Designing a Minibinder Against a CheW-like Domain

A site made mostly of beta strands, with oily side chains lying beside charged ones, poses a chemical problem: a binder must shield the nonpolar surface from water without leaving polar groups buried and unpaired. Here the target is a CheW-like domain-containing protein from Dehalococcoidia, and the binder is a helical protein of 69 residues.

Target sequence: MEKEKIIADTPVKVCGMTLIPIVQVNIHCFSKKKMISSFGSKKPLFVVVVQESGIRAFDMDGEHVEVEELMDKVPGLREMV

Starting binder: NEEAAPAAARGLSEAEIARIRKRLSPILRRLFPNEEYFANASEEERERILRRIERLIEQLIDLVEEEAQ

Here is the predicted structure of the unmutated complex.
């Protein structure tokens, strides 16, 4: 069974900004032999930028994205900003 | 005597922008994509990823300049 989750990754502070990568994690679980194995891969989708003046988000093409939509979709993001 | 320095730009000098770019570049390369994905990507995909990173760097520099105003 394959599960896809969108999560906020570890924030990075640089140049007065906090960069929060938003990634899609694919978790592959196999239980074919009553054994559960899992592994993950990360695919970057967005970056959230937190500054004193406000919060912004960009996609992988550098286009602005609505932060409110990301906060609704990404668990824990609202608590990190 | 007429150093039309971009002092009019005010936020950041070109040297400061270059330093910010040097700090941002390695960070973004680890974030987008992670190093393992990048190492396994084709040359065409690597170039595409690098171009996207460059665009993100420019956006981030703009944000730093805006906040310095």
């Amino acid at each position: 069974m394959e599960k896809e989750k969108i999560i906020a990754d570890t924030p990075v502070k640089v140049c007065g900004m906090t960069l929060i990568p938003i990634v899609q994690v694919n978790i592959h679980c196999f239980s074919k032999k009553k054994m559960i194995s899992s592994f993950g891969s990360k695919k970057p989708l967005f970056v959230v930028v937190v500054q004193e003046s406000g919060i912004r988000a960009f996609d992988m093409d550098g286009e602005h994205v609505e932060v409110e939509e990301l906060m609704d979709k990404v668990p824990g993001l609202r608590e990190m900003v | 005597n007429e150093e039309a320095a971009p002092a009019a730009a005010r936020g950041l000098s070109e040297a400061e922008i270059a330093r910010i770019r040097k700090r941002l570049s390695p960070i973004l390369r680890r974030l987008f994509p992670n190093e393992e994905y990048f190492a396994n990507a084709s040359e065409e995909e690597r170039e595409r990823i690098l171009r996207r990173i460059e665009r993100l760097i420019e956006q981030l520099i703009d944000l730093v300049e805006e906040e310095a105003q």

The binder begins with helices 2 and 4, and a loop that follows helix 2, facing the target. Each candidate is built from the incumbent, the best design so far, and compared with it. Every structure is modelled, and every effect on binding is a computational judgement of the predicted interface rather than a measurement.

Problem: What does Q59I do in the binder's helix 4?

Solution: It ranks higher and becomes the incumbent. Glutamine rests against target F58, while isoleucine touches both F58 and G62. A hydrocarbon side chain probably suits the aromatic ring better than a polar amide does. Nearby, binder L56 shifts from target F58 to M60, and binder E67 gains contact with target S53.

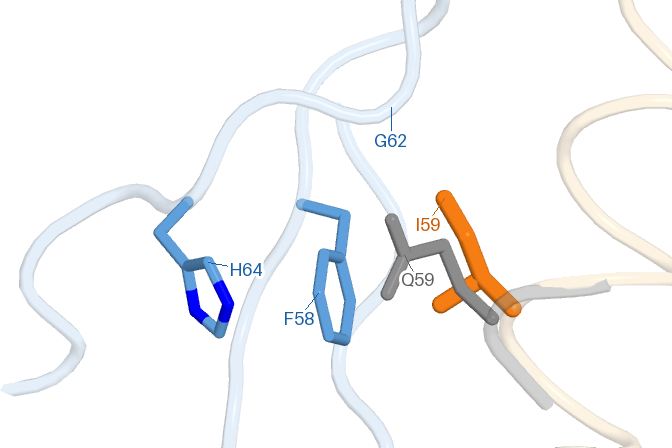
Q59I beside target F58, G62 and H64, with the old side chain gray, the new one orange and the target's residues blue. In every panel, a dashed line is a polar contact in that particular model; the description keeps to bonds found in a majority of the models.

Problem: How does N34M, in helix 3, compare?

Solution: It is predicted to be harmless, but no improvement, so the incumbent stays. Asparagine only grazes target K42, and methionine finds no lasting partner, so little is lost or gained.

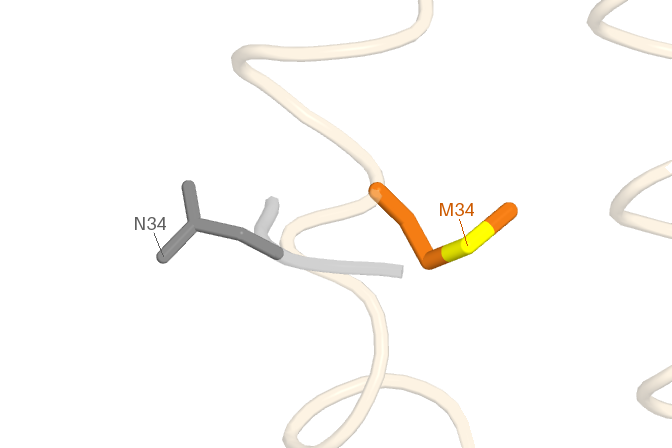
N34M, with the old binder laid onto the new pose and no target residue near enough to draw.

Problem: What happens when L63F puts a ring into helix 4?

Solution: Predicted binding is weaker, and leucine stays. L63 sits against target V49, R56 and F58, with a backbone hydrogen bond to Q51. Phenylalanine keeps all of this and also reaches M17, so the contacts alone do not explain the decline. The rigid ring may fit this space less comfortably.

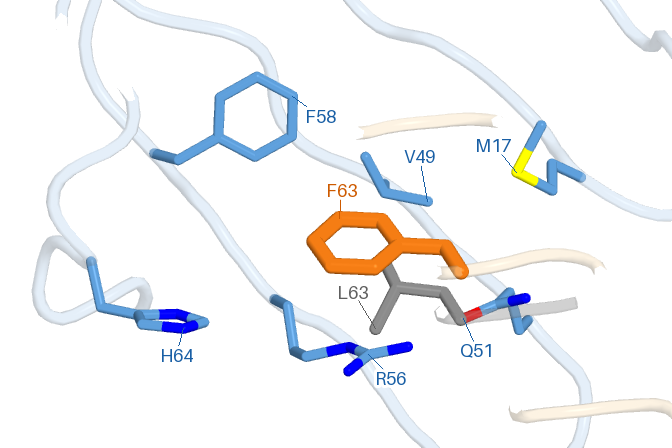
L63F among target M17, V49, Q51, R56 and F58.

Problem: Does I59L, a swap between isomers, make a difference?

Solution: It ranks about level, and isoleucine is kept. Leucine holds the contact with target F58 but gives up G62. This suggests that nonpolar cover for F58 matters more than touching G62 or the exact branching of the side chain.

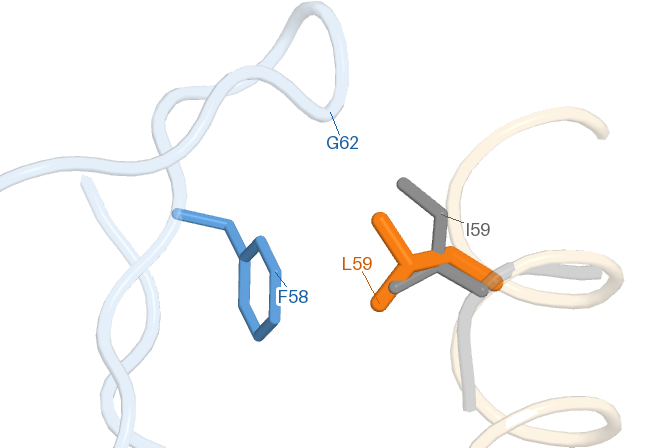
I59L next to target F58 and G62.

Problem: How does helix 4 respond to R55F?

Solution: The change is predicted to be severely damaging and is discarded. Binder R55 hydrogen-bonds to the backbone of target D61, and with phenylalanine the binder can no longer be placed reliably. The ring cannot donate that bond and brings nonpolar bulk to an acidic loop, either of which could contribute.

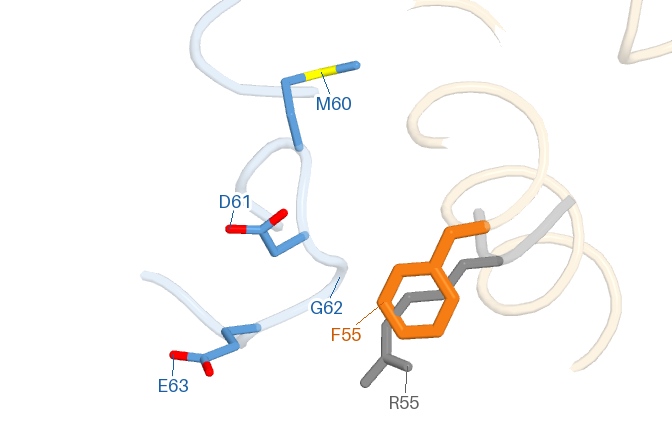
R55F near target M60, D61, G62 and E63.

Problem: What comes of R23L+E67D, in helices 2 and 4?

Solution: The modelled interaction gets weaker, and neither change is kept. Binder R23 lies against target C15, whereas leucine only brushes V14 and C15. Binder E67 hydrogen-bonds to S53 and to the backbone of E52 and S53, despite the like charge of E52. The shorter aspartate still bonds to S53 and touches Q51, but loses the backbone bonds. Lost reach at either position could be responsible.

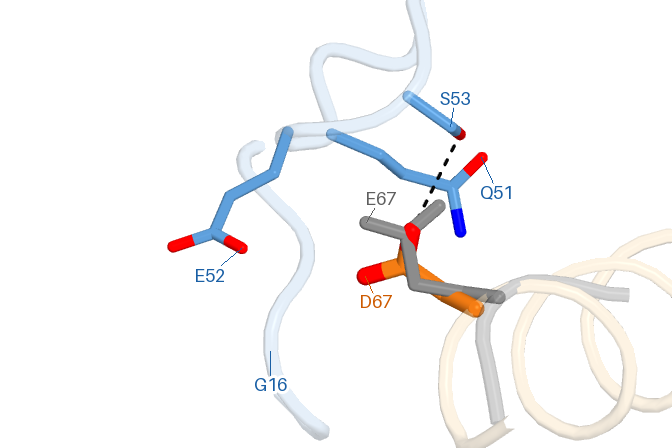
E67D beside target G16, Q51, E52 and S53.

Problem: Where does R23Q+R55A stand against the incumbent?

Solution: It ranks lower and is set aside. Glutamine preserves the contact with target C15, while alanine loses the bond to the D61 backbone and gains nothing in return. That points toward position 55, in line with R55F, but the candidate removes positive charge at both positions and the effects cannot be separated.

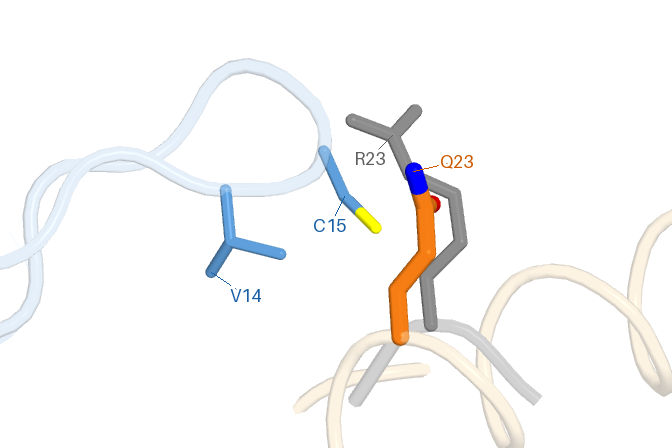
R23Q with target V14 and C15.

Problem: What is the effect of I59E+L63F, both in helix 4?

Solution: Predicted binding is much weaker, so the incumbent holds. I59 and L63 both lean on target F58, and replacing them leaves no trustworthy bound arrangement. L63F alone does less damage, so glutamate appears to add to it, plausibly by putting a charge against the aromatic ring and near the acidic D61 loop.

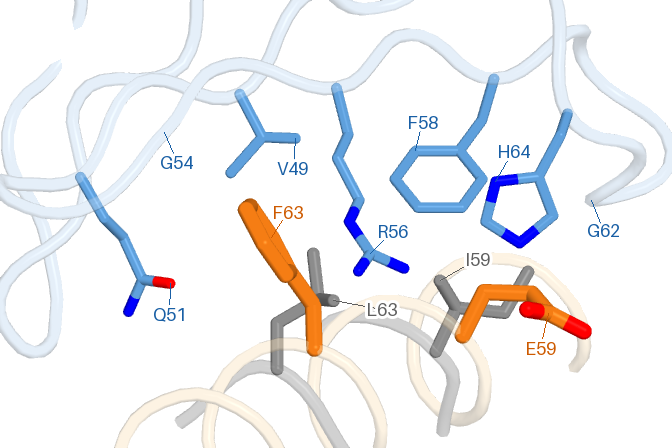
I59E+L63F with target V49, Q51, R56, F58 and G62.

Problem: How does L60V fare in helix 4?

Solution: It ranks far lower and is dropped. Binder L60 nestles among target M17, L19 and V49, and with valine the model cannot settle on a complex. The shorter side chain probably leaves this hydrophobic patch underfilled, and its branching close to the backbone is also less favorable in a helix.

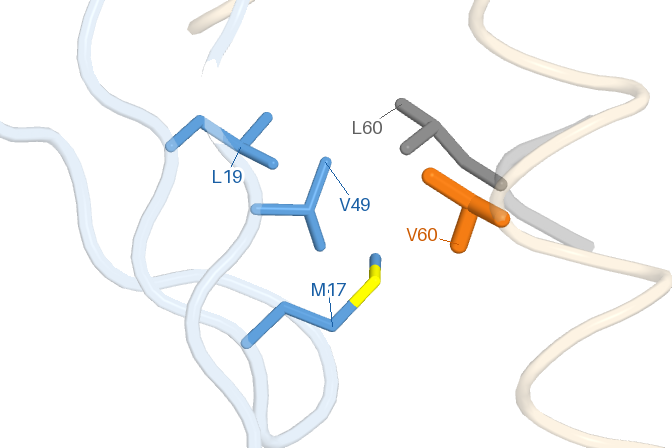
L60V laid onto the earlier design's pose, by target M17, L19 and V49.

Problem: What follows from N34M+R48E, in helices 3 and 4?

Solution: The pair is predicted to be tolerated, with no gain to carry forward. Methionine again gives up a glancing contact with target K42. Neither arginine nor glutamate at binder position 48 engages the target consistently, which may be why reversing the charge has so little effect.

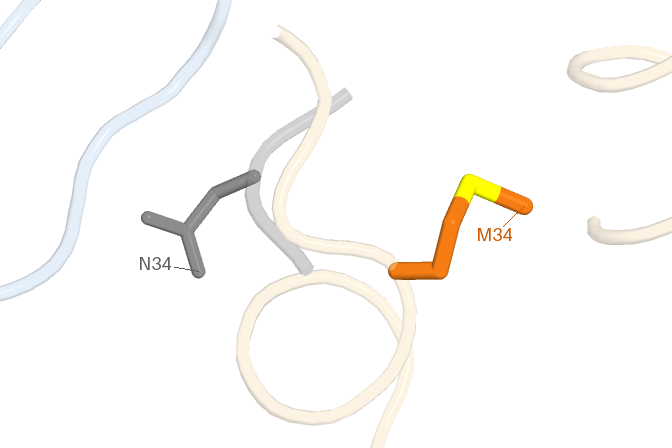
N34M, with the old binder laid onto the new pose and no target residue in drawing range.

Problem: How do the methionines of R23M+L60M perform?

Solution: Predicted binding is essentially unchanged, and the incumbent remains. Binder M23 touches target C15 as arginine does. The methionine at binder position 60 retains target M17, L19 and V49 and extends to V47. Set beside L60V, this suggests that the patch accepts a flexible nonpolar side chain with enough reach, although the paired changes could mask each other.

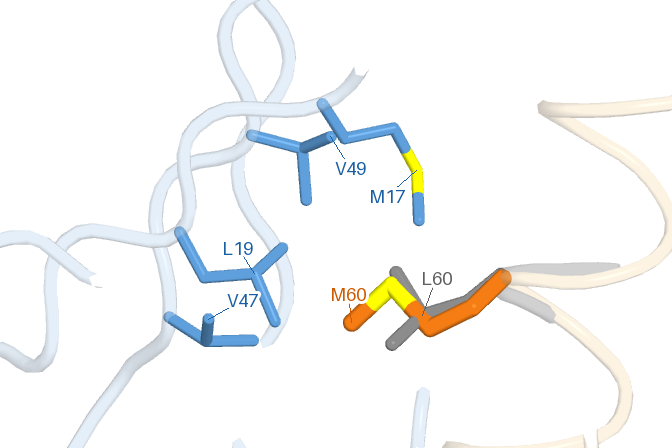
L60M against target M17, L19, V47 and V49.

Problem: What does L63P mean for helix 4?

Solution: It is predicted to be very harmful and is not retained. Leucine's contacts with target V49, Q51, R56 and F58 give way to a complex too uncertain to interpret. Proline lacks the backbone NH that a helix needs and has little reach, so it probably disturbs both the helix and its fit.

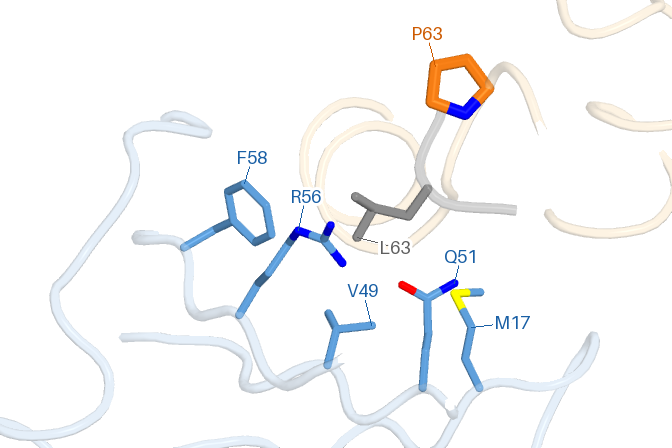
L63P laid onto the earlier design's pose, with target M17, V49, Q51, R56 and F58.

Problem: What results from F32Y+N34K, in the loop after helix 2 and in helix 3?

Solution: The modelled interaction gets much stronger, and this candidate becomes the incumbent. Binder F32 touches target P21, P44, V47 and M60, while tyrosine keeps only P44 and M60. Lysine loses asparagine's faint contact with target K42 and has no regular partner. The gains lie with neighbors: binder L31 reaches target P44, E36 meets S41, and Y37 hydrogen-bonds to the K42 backbone. The pair seems to reseat this part of the binder along the target strand, though this candidate cannot divide the credit.

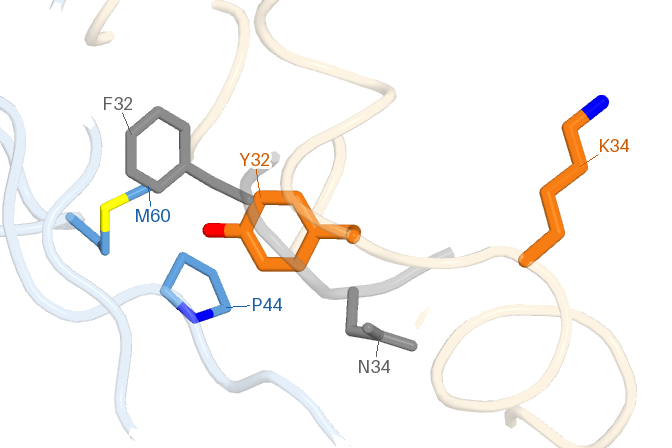
F32Y+N34K, with the old binder laid onto the new pose, beside target P44 and M60.

Problem: With Y32 in place, what does K34M do?

Solution: It ranks far lower, so lysine stays. Neither side chain holds on to the target, yet binder R23 loses target V14, L31 loses P44, and E36 loses S41. Lysine therefore seems to act indirectly, perhaps through its charge or by shaping helix 3. Methionine is harmless in place of asparagine in the earlier design, so the likelier reading is that lysine supplies a benefit, at least alongside Y32, that methionine lacks.

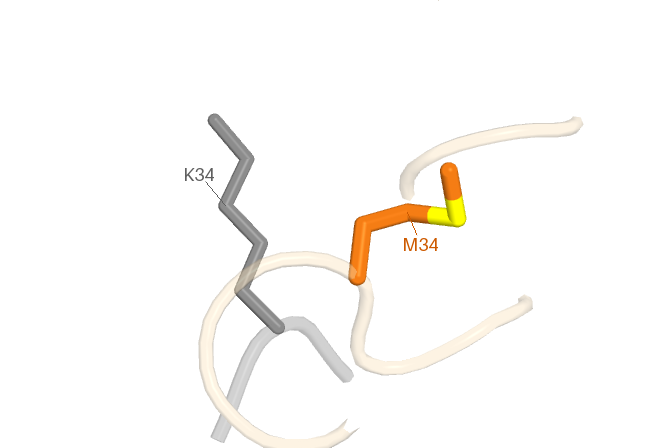
K34M, with no target residue close enough to be shown.

Problem: How does I27A affect helix 2 and the interface?

Solution: Predicted binding is far weaker, and isoleucine is retained. I27 covers target V12 and V14, which alanine hardly reaches. Binder R23 also loses V14, and E67 loses target Q51. Cutting the side chain to a methyl group probably leaves a gap over the valines and loosens the fit more widely.

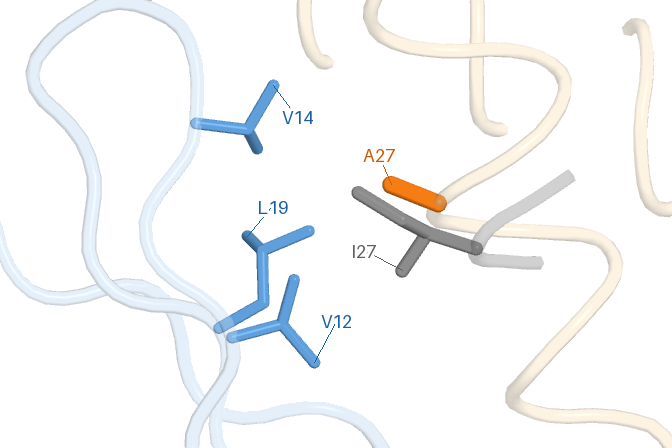
I27A facing target V12, V14 and L19.

Problem: What happens when I27A+K34M are combined?

Solution: The combination is predicted to be heavily damaging, like each change alone, and is rejected. Alanine touches target V14 but not V12, and methionine stays unengaged. Binder L31, E36 and E67 lose target P44, S41 and Q51 respectively, echoing losses seen with the single changes.

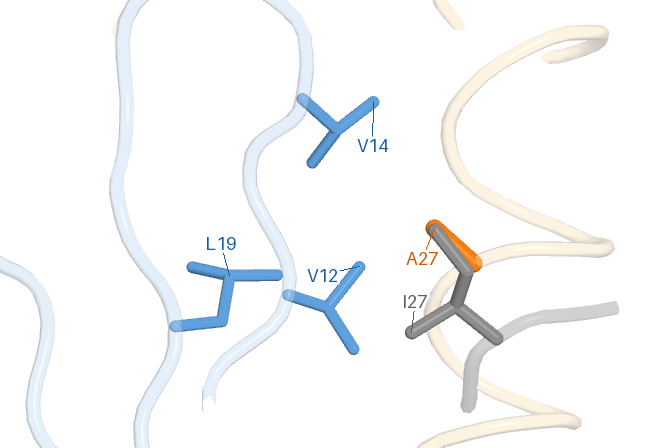
I27A from this pair, with target V12, V14 and L19.

Problem: What does the isomer swap L31I do in helix 2?

Solution: The modelled interaction gets much weaker, so leucine remains. L31 spans target P21 and P44, whereas isoleucine touches only P21. Binder E36 also loses target S41, and E67 loses Q51. With size and oiliness unchanged, shape is the likely cause: leucine branches farther from the backbone, which may let it meet both prolines.

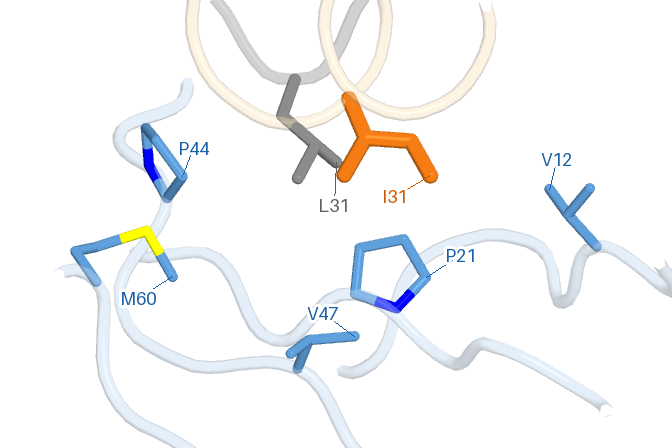
L31I among target V12, P21, P44, V47 and M60.

Problem: How does R52Q+L63Y in helix 4 compare?

Solution: It ranks far lower, and the incumbent stands. Binder R52 lies along target M60 and forms a salt bridge with D61, while L63 sits against V49, R56 and F58. The candidate yields no dependable placement. Glutamine cannot form the salt bridge, and tyrosine puts a ring where phenylalanine is already unfavorable, but neither change is tested alone.

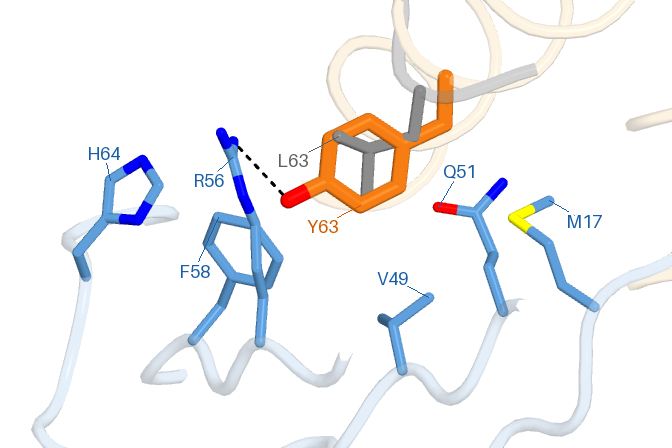
L63Y near target M17, V49, Q51, R56 and F58.

The best design overall carries F32Y+N34K+Q59I. It ranks far higher than the start, and its interface is predicted with confidence.

Final binder: NEEAAPAAARGLSEAEIARIRKRLSPILRRLYPKEEYFANASEEERERILRRIERLIEILIDLVEEEAQ

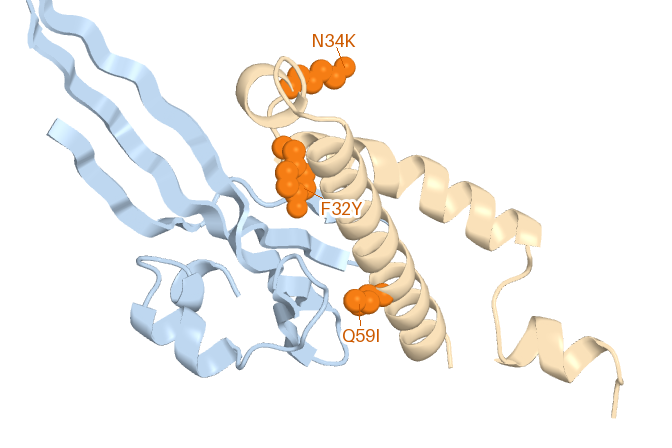
The whole final complex, with the target pale blue, the binder pale orange and the side chains that differ from the start as orange spheres.

The predictions favor well-fitted aliphatic side chains over this target's strands. Binder position 27 needs isoleucine's bulk over target V12 and V14, and position 31 prefers leucine across P21 and P44. Position 59 takes isoleucine or leucine against F58. Position 60 takes leucine, or apparently methionine, against M17, L19 and V49, and position 63 does best with leucine beside V49, R56 and F58.

Around that core, the models favor long polar side chains: binder R52 and R55 toward target D61, E66 paired with R56, and E67 at the E52 and S53 loop. Of these, only R55 is tested alone. They also favor Y32 together with K34, which accompanies contacts from binder E36 and Y37 to target S41 and K42.

The predictions argue against shrinking positions 27 or 60, isoleucine at 31, an aromatic ring or proline at 63, phenylalanine at 55, and probably a negative charge at 59. They also warn against treating a residue as free to change because it does not touch the target, as replacing K34 with methionine shows.